# Editing a minibinder against a Hymenobacter XRE family regulator

The target was an XRE family transcriptional regulator from Hymenobacter, or possibly one domain of it. Its site comprised helical surfaces and adjoining loops, with both hydrophobic and charged side chains.

Target sequence: MALPDFSFAALDLRFLVEVDRLLKAGAVASYRDLAEMLGIHPNTFAQIEVGKYHCNAKMLYMLRSFFPDEADVDWVLYGEAFTGRPEPTTAPKRERGRRPIEH

Starting binder sequence: SPELERFFREGEEVLREPKEAAAKNEGLREEMTRETRSFQGLYRVLKAMRDSESPEVRAEAERLRKLAEKFMEKIRAWLEKVRKAQ

Predicted complex (target, then binder):
């Protein structure tokens, strides 16, 4: 099996999808809690989505360390070519986008 | 450190009790599953940091311990509700 070319965009998109999957599966309570566990700001997920920041080795190391049986870090790193799991096309909608209070 | 060793001692009880509650209570609530899984992850990582002499690792362990205690408090509150319902 040939390794795919590396792409930060693909890495970042797979990371965001996997994080959302872990939340929906009940492995972690919220994006805020996960950010605290990873030692990053909660807004870092949004920064990754728009390309201002990238998923990094520490995030993946900690994600696998916290959730060794749930987090598919191999797929995040190597994608479909390694695991057979399809490449994502869009970032997931995050559950807690608070809007300014209108009144 | 004494605080970290107390955390591990109390954490063993918090991890054991949800299993026992689930065995007695077929309807273990899904909302507590998230808290327990997060706590288990934090507990595992803290065990790996337990004996490090690195100041950086000790500081990270202290940060993670405080976070894990928040989860532990929620789990304890849930267990108390289950006990009172029994």
């Amino acid at each position: 099996m040939a390794l795919p070319d590396f792409s930060f965009a693909a890495l970042d998109l797979r990371f965001l999808v996997e994080v959302d999957r872990l939340l929906k599966a009940g492995a972690v309570a919220s994006y805020r809690d996960l950010a605290e566990m990873l030692g990053i700001h909660p807004n870092t997920f949004a920064q990754i989505e728009v390309g201002k920041y990238h998923c990094n080795a520490k995030m993946l190391y900690m994600l696998r360390s916290f959730f060794p049986d749930e987090a598919d870090v191999d797929w995040v790193l190597y994608g479909e070519a390694f695991t057979g799991r399809p490449e994502p096309t869009t970032a997931p909608k995050r559950e807690r986008g608070r809007r300014p209070i209108e009144h | 450190s004494p605080e970290l060793e107390r955390f591990f001692r109390e954490g063993e009880e918090v991890l054991r009790e949800p299993k026992e509650a689930a065995a007695k209570n077929e309807g273990l609530r899904e909302e507590m599953t998230r808290e327990t899984r997060s706590f288990q992850g934090l507990y595992r990582v803290l065990k790996a940091m337990r004996d490090s002499e690195s100041p950086e690792v000790r500081a990270e362990a202290e940060r993670l311990r405080k976070l894990a205690e928040k989860f532990m408090e929620k789990i304890r509150a849930w267990l108390e509700k289950v006990r009172k319902a029994q």

The 86-residue binder set its second and third helices against two stretches of the target, around M37 and F66. All structures and effects on binding described here were computed, not measured. Each mutant was built from and compared with the incumbent, the best design up to that point. Edits always refer to the binder.

## 1. S38K

Binder S38, in helix 2, lay against target M37. Given S38K, predicted binding dropped. The mutant could not be placed reliably on the target, perhaps because a long, charged lysine fitted poorly beside the methionine. The starting design remained the incumbent.

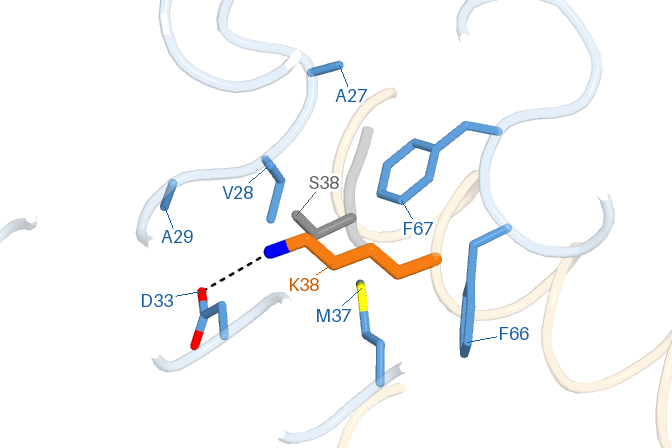
S38K is shown with the old side chain in gray, the new one in orange and target residues, including V28, M37 and F67, in blue. In every panel, a dashed line is a polar contact in that particular model; a bond that most other predictions lack is treated as absent in the text.

## 2. S38Q

The same serine beside target M37 became glutamine. With this edit adopted, the binder was predicted to bind more loosely, and serine was kept. Again no dependable pose emerged. Since glutamine is neutral, size seemed a likelier common problem than charge.

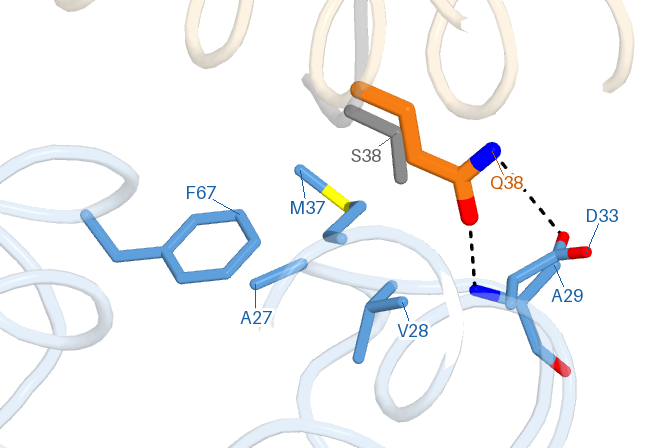
S38Q is shown with target A27, V28, M37 and F67.

## 3. T33D+S38A+R44I+F71S

Binder T33 grazed target G26, S38 met target M37, and F71 rested on target D33. Binder R44 hydrogen-bonded to the backbone of target F66 and lay against target P68. When the four edits were introduced, modelled binding weakened, and none was retained. The pose was uncertain. Isoleucine cannot reproduce arginine's side-chain hydrogen bond, but that possible cost could not be separated from the others.

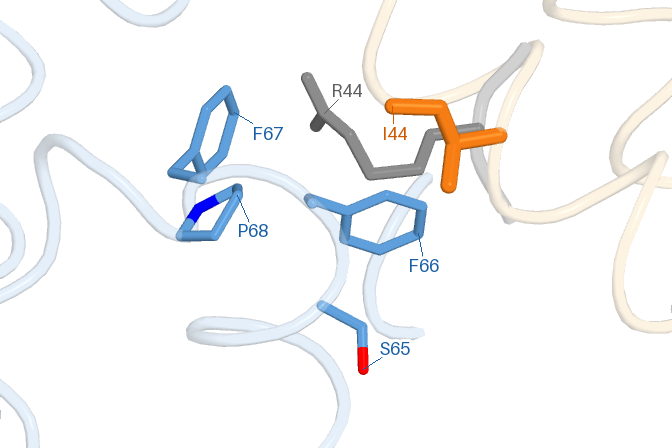
R44I is shown near target F66 and P68, with the mutant laid onto the earlier design's pose.

## 4. F71M

The ring of binder F71, in helix 3, leaned on target D33. Computed binding fell with methionine in its place, so phenylalanine stayed. No trustworthy contacts could be read, although a flexible chain may have been a poor substitute for a broad, rigid ring.

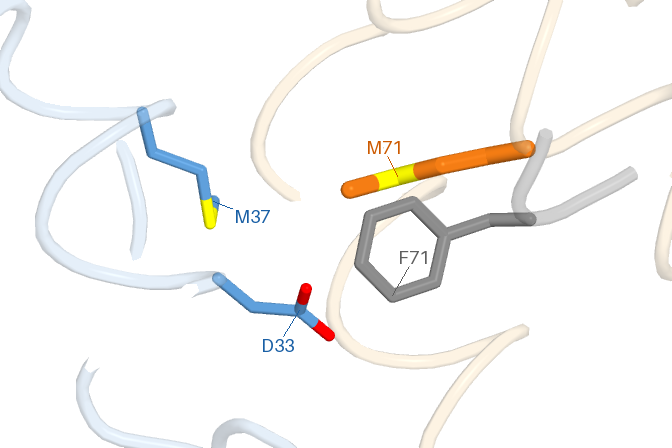
F71M is shown beside target D33 and M37.

## 5. G41N+R44L+V45R+L67Y

Binder G41, R44 and V45 all touched target F66, the glycine only faintly, while binder L67 covered target E36 and M37. Once these edits were made, the binder was expected to hold the target more loosely, and the incumbent stood. The mutant had no well-defined placement. Crowding target F66 with larger polar groups was one plausible cause, though no edit was isolated.

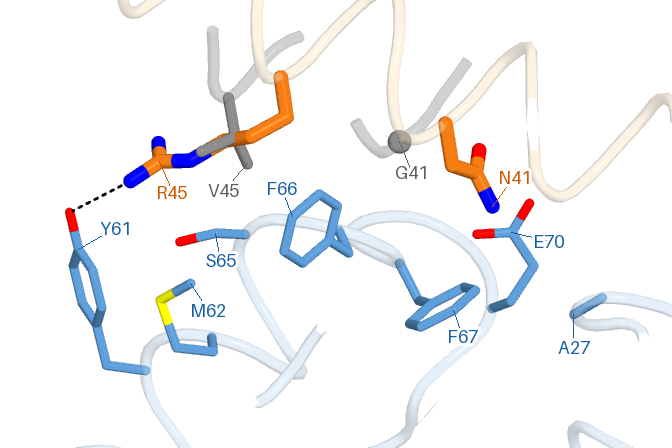
V45R and G41N are shown near target M62, S65, F66 and F67.

## 6. R34Q+R37S+R44W+F71W

Binder R34 lay along target G26, V28 and A29, and binder R37 touched target A27 and bonded to the backbone of target A25. Binder R44 engaged target F66 and P68, and F71 met target D33. Introducing the set weakened predicted binding, and it was discarded. The pose was unresolved; removing three arginines and adding two bulky rings could each have contributed.

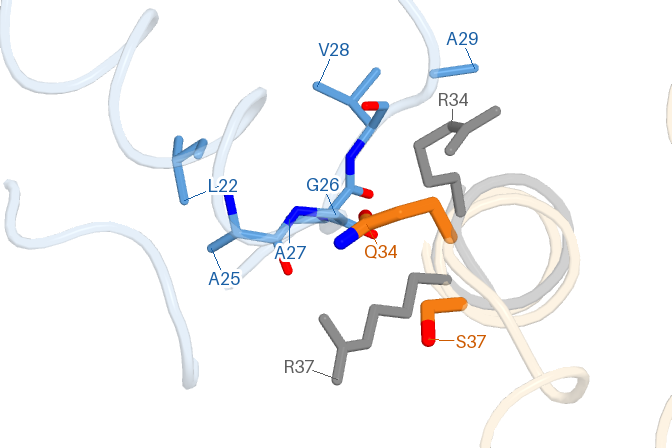
R37S and R34Q are shown near target A25 to A29, with the mutant laid onto the earlier design's pose.

## 7. K74R

Binder K74, in helix 3, had no lasting contact with the target. Given K74R, predicted binding rose sharply, and this mutant became the incumbent.

The arginine formed a salt bridge with target D33, probably because its longer reach and broad guanidinium group suited that carboxylate. Helix 2 also changed its contacts. Binder R37 exchanged its bond to target A25 for packing against target F67 and a salt bridge with target E70, while binder S38 gained a hydrogen bond to the backbone of target A27. Binder R34 left target A29, and binder E35 no longer sat near the like charge of target D33. One conservative edit thus appeared to settle the wider interface.

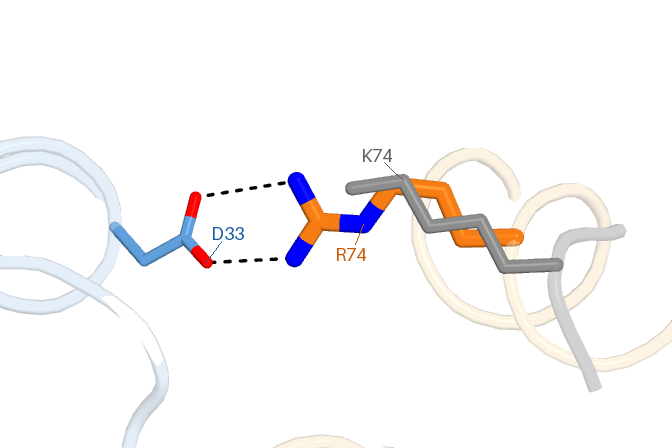
K74R is shown with target D33.

## 8. F71Y

This edit added a hydroxyl to binder F71, whose ring rested on target D33. With tyrosine adopted, the binder was modelled as binding far more loosely, and the edit was dropped.

The tyrosine did hydrogen-bond to target D33, and binder E31 reached target I101. However, binder R37 lost target F67 and E70 and returned to the backbone of target A25. The local bond seemed to come at the expense of a better arrangement elsewhere.

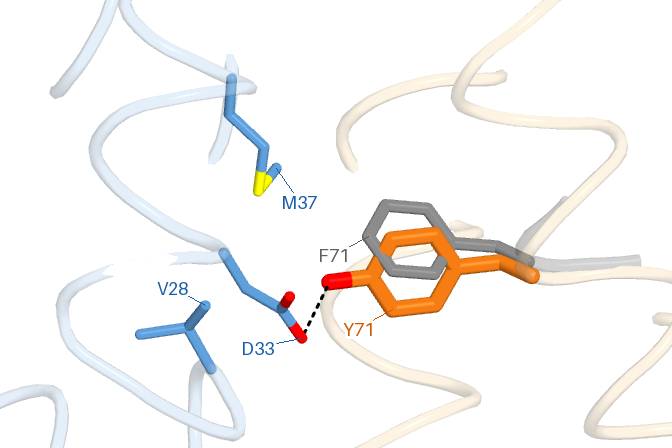
F71Y is shown with target V28, D33 and M37.

## 9. R34D+E60N+L67M+R74K

Binder R34 and E60 only brushed target G26 and K58, respectively. Binder L67 covered target E36 and M37, and R74 paired with target D33. When these edits went in, computed binding weakened greatly, leaving the incumbent in place. No reliable pose was found. Undoing K74R probably explained much of the loss, although the other edits may have added to it.

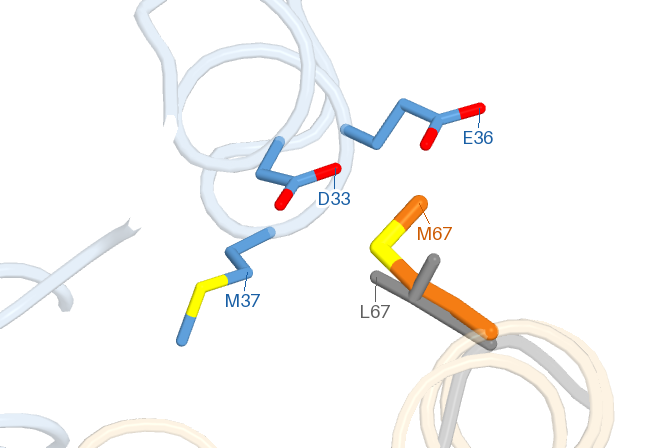
L67M is shown near target D33, E36 and M37, with the mutant laid onto the earlier design's pose.

## 10. V45I+E60L+R63Y+R74D

Binder V45 sat against target S65 and F66, and E60 skimmed target K58. Binder R63 bonded to the backbone of target E36 and M37, and R74 bridged to target D33. Predicted binding dropped steeply with this combination, which was rejected. Its placement was uncertain. An aspartate facing target D33 would plausibly be repelled, and replacing binder R63 may have cost its backbone bonds.

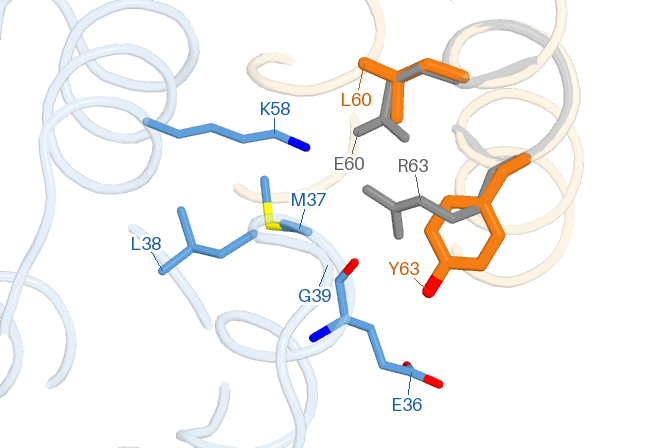
R63Y and E60L are shown near target E36, M37 and K58, with the mutant laid onto the earlier design's pose.

## 11. R37K

Binder R37 lay against target A27, F67 and E70, forming a salt bridge with the last. Once lysine was adopted, the binder was predicted to bind more tightly, and R37K joined K74R in the incumbent. Lysine kept the same partners and the salt bridge, so the contacts did not explain the gain.

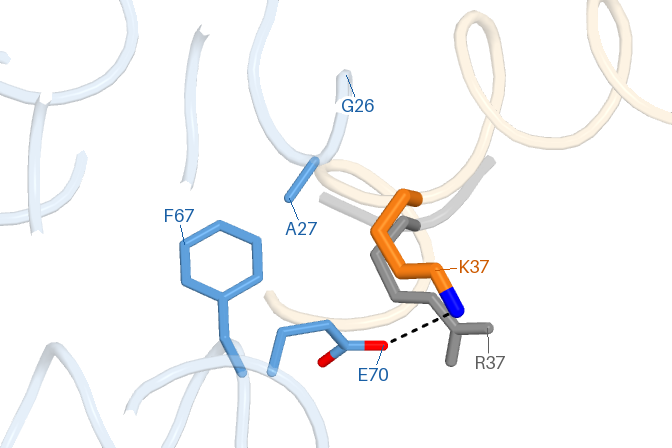
R37K is shown with target G26, A27, F67 and E70.

## 12. E5Y

Binder E5, in helix 1, made no consistent contact with the target. Introducing tyrosine weakened modelled binding greatly, and the incumbent was unchanged. The tyrosine likewise stayed off the target, yet binder F71 lost packing against target M37. An indirect effect through the helical bundle was possible, but the contacts left the size of the loss unexplained.

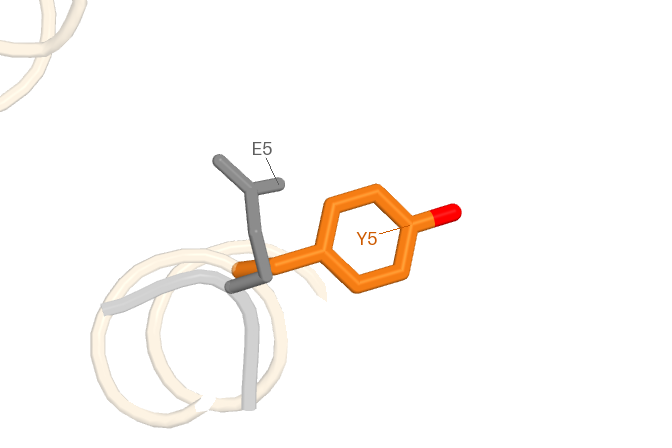
E5Y is shown, with no target residue close enough to be drawn.

## 13. E3A

Binder E3, also in helix 1, had no regular partner on the target. Given E3A, predicted binding stayed about level, and the edit was not carried forward. Alanine found no partner either, suggesting that this side chain mattered little to the interface.

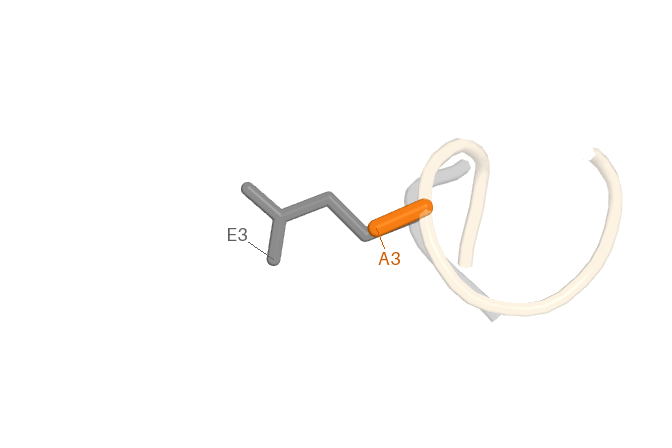
E3A is shown, with no target residue near enough to appear.

## 14. E5Y+M32A+A48D+L67V

Binder E5, M32 and A48 lacked steady target contacts, whereas binder L67 touched target E36 and M37. With all four edits adopted, the binder was expected to bind more tightly, and this mutant became the incumbent.

The smaller valine kept only target E36, and the other new residues stayed off the target. Binder E60 gained a salt bridge with target K58. Binder S38 gave up a hydrogen bond to the backbone of target A27 but nestled against target V28 and F67. A subtle reseating may have helped, although no single edit could be credited. E5Y had been damaging alone, so its effect apparently depended on, or was outweighed by, its companions.

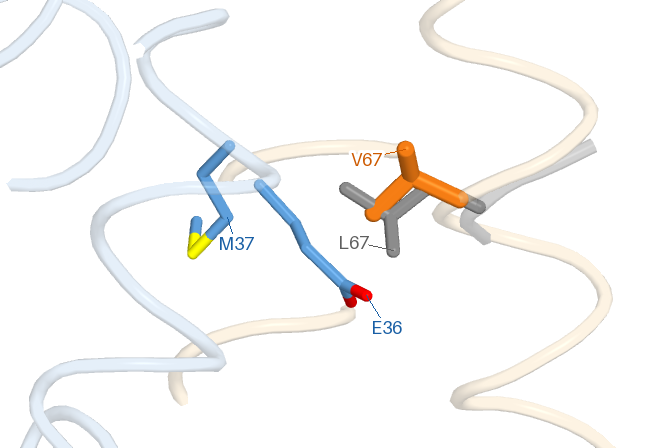
L67V is shown beside target E36 and M37.

## 15. R74E

Binder R74 paired with target D33 while lying near the like charge of target R99. When glutamate was introduced, computed binding weakened severely, and arginine was retained. The glutamate found no stable partner and the pose shifted, with binder S38 losing its backbone-to-backbone bond to target A27 and its packing against target V28 and F67. Attraction to target D33 apparently mattered more than any repulsion from target R99.

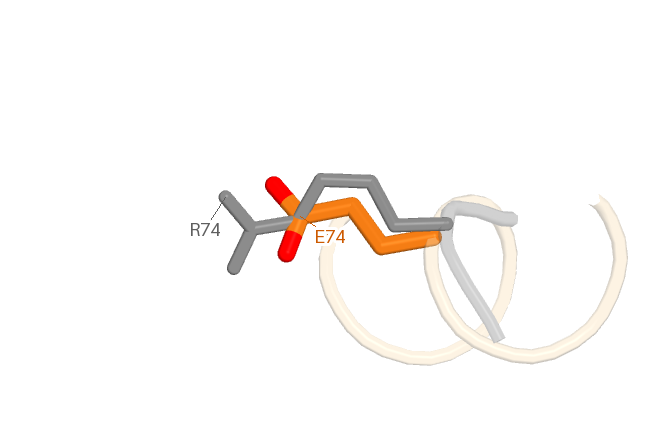
R74E is shown with the old binder laid onto the new pose and no target residue close enough to be drawn.

## 16. L64R

Binder L64, in helix 3, rested against target F66. With arginine there, predicted binding fell a long way, so leucine stayed. The mutant lacked a convincing pose, probably because a charged group had been forced into a hydrophobic contact.

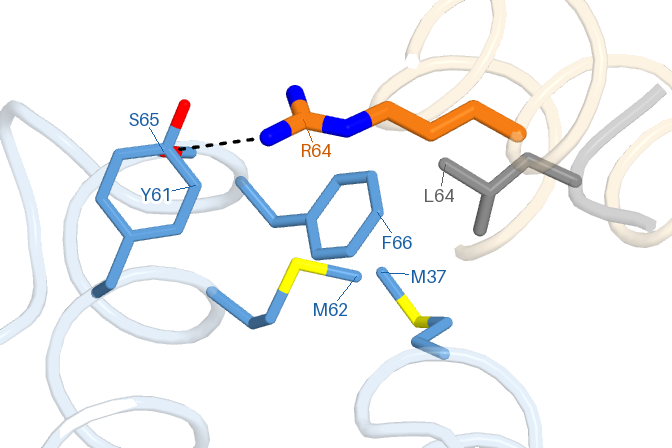
L64R is shown near target M37, M62, S65 and F66.

## 17. E3A+S38A+E73R+K81E

Binder E3 and E73 had no persistent target contacts, and K81 paired with target E102. Binder S38 touched target V28, M37 and F67 and bonded through its backbone to target A27. Once these edits were made, the binder was predicted to bind about as before, and the incumbent was kept.

Alanine at binder position 38 preserved the backbone bond and the packing, except against target F67. Binder E81 lay against target I101 in place of the salt bridge, and the other new residues remained uninvolved. Neither the serine hydroxyl nor that salt bridge seemed essential, although the edits might have offset one another.

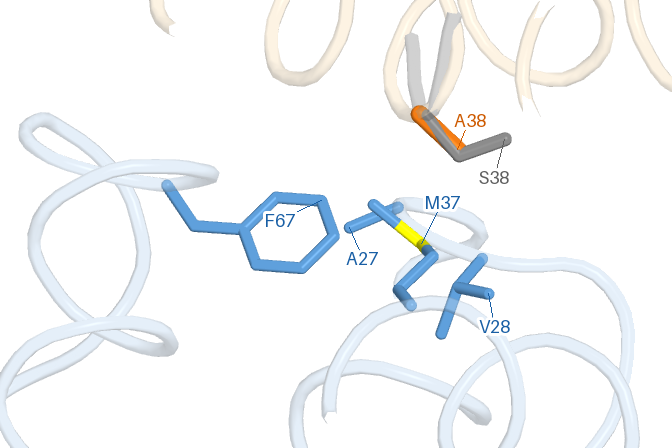
S38A is shown with target A27, V28, M37 and F67.

## The final design and the target's preferences

The best design overall was mutant 14, carrying E5Y+M32A+R37K+A48D+L67V+K74R. It was predicted to bind far better than the starting design, with a confidently modelled interface.

Final binder sequence: SPELYRFFREGEEVLREPKEAAAKNEGLREEATRETKSFQGLYRVLKDMRDSESPEVRAEAERLRKVAEKFMERIRAWLEKVRKAQ

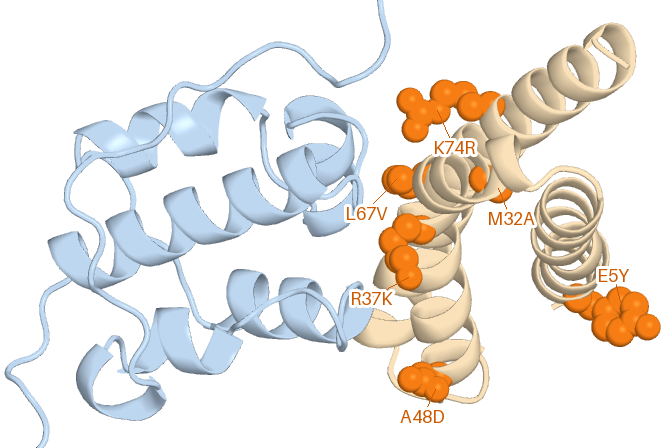
The whole final complex is shown with the target in pale blue, the binder in pale orange and the side chains that differ from the start as orange spheres.

The predictions most clearly favored arginine at binder position 74, facing target D33, followed by lysine at 37, facing target E70. Against the hydrophobic patch around target M37 and F66, they favored a small residue at binder position 38, leucine at 64 and phenylalanine at 71. Binder L42, V45 and V67 supplied further packing, binder R44 and R63 bonded to the target backbone, and binder E60 paired with target K58, although none of these was tested alone.

The predictions disfavored lysine or an acid at binder position 74, long side chains at 38, arginine at 64, and methionine or tyrosine at 71. Overall, they favored a compact, uncharged centre flanked by basic side chains able to reach the target's carboxylates.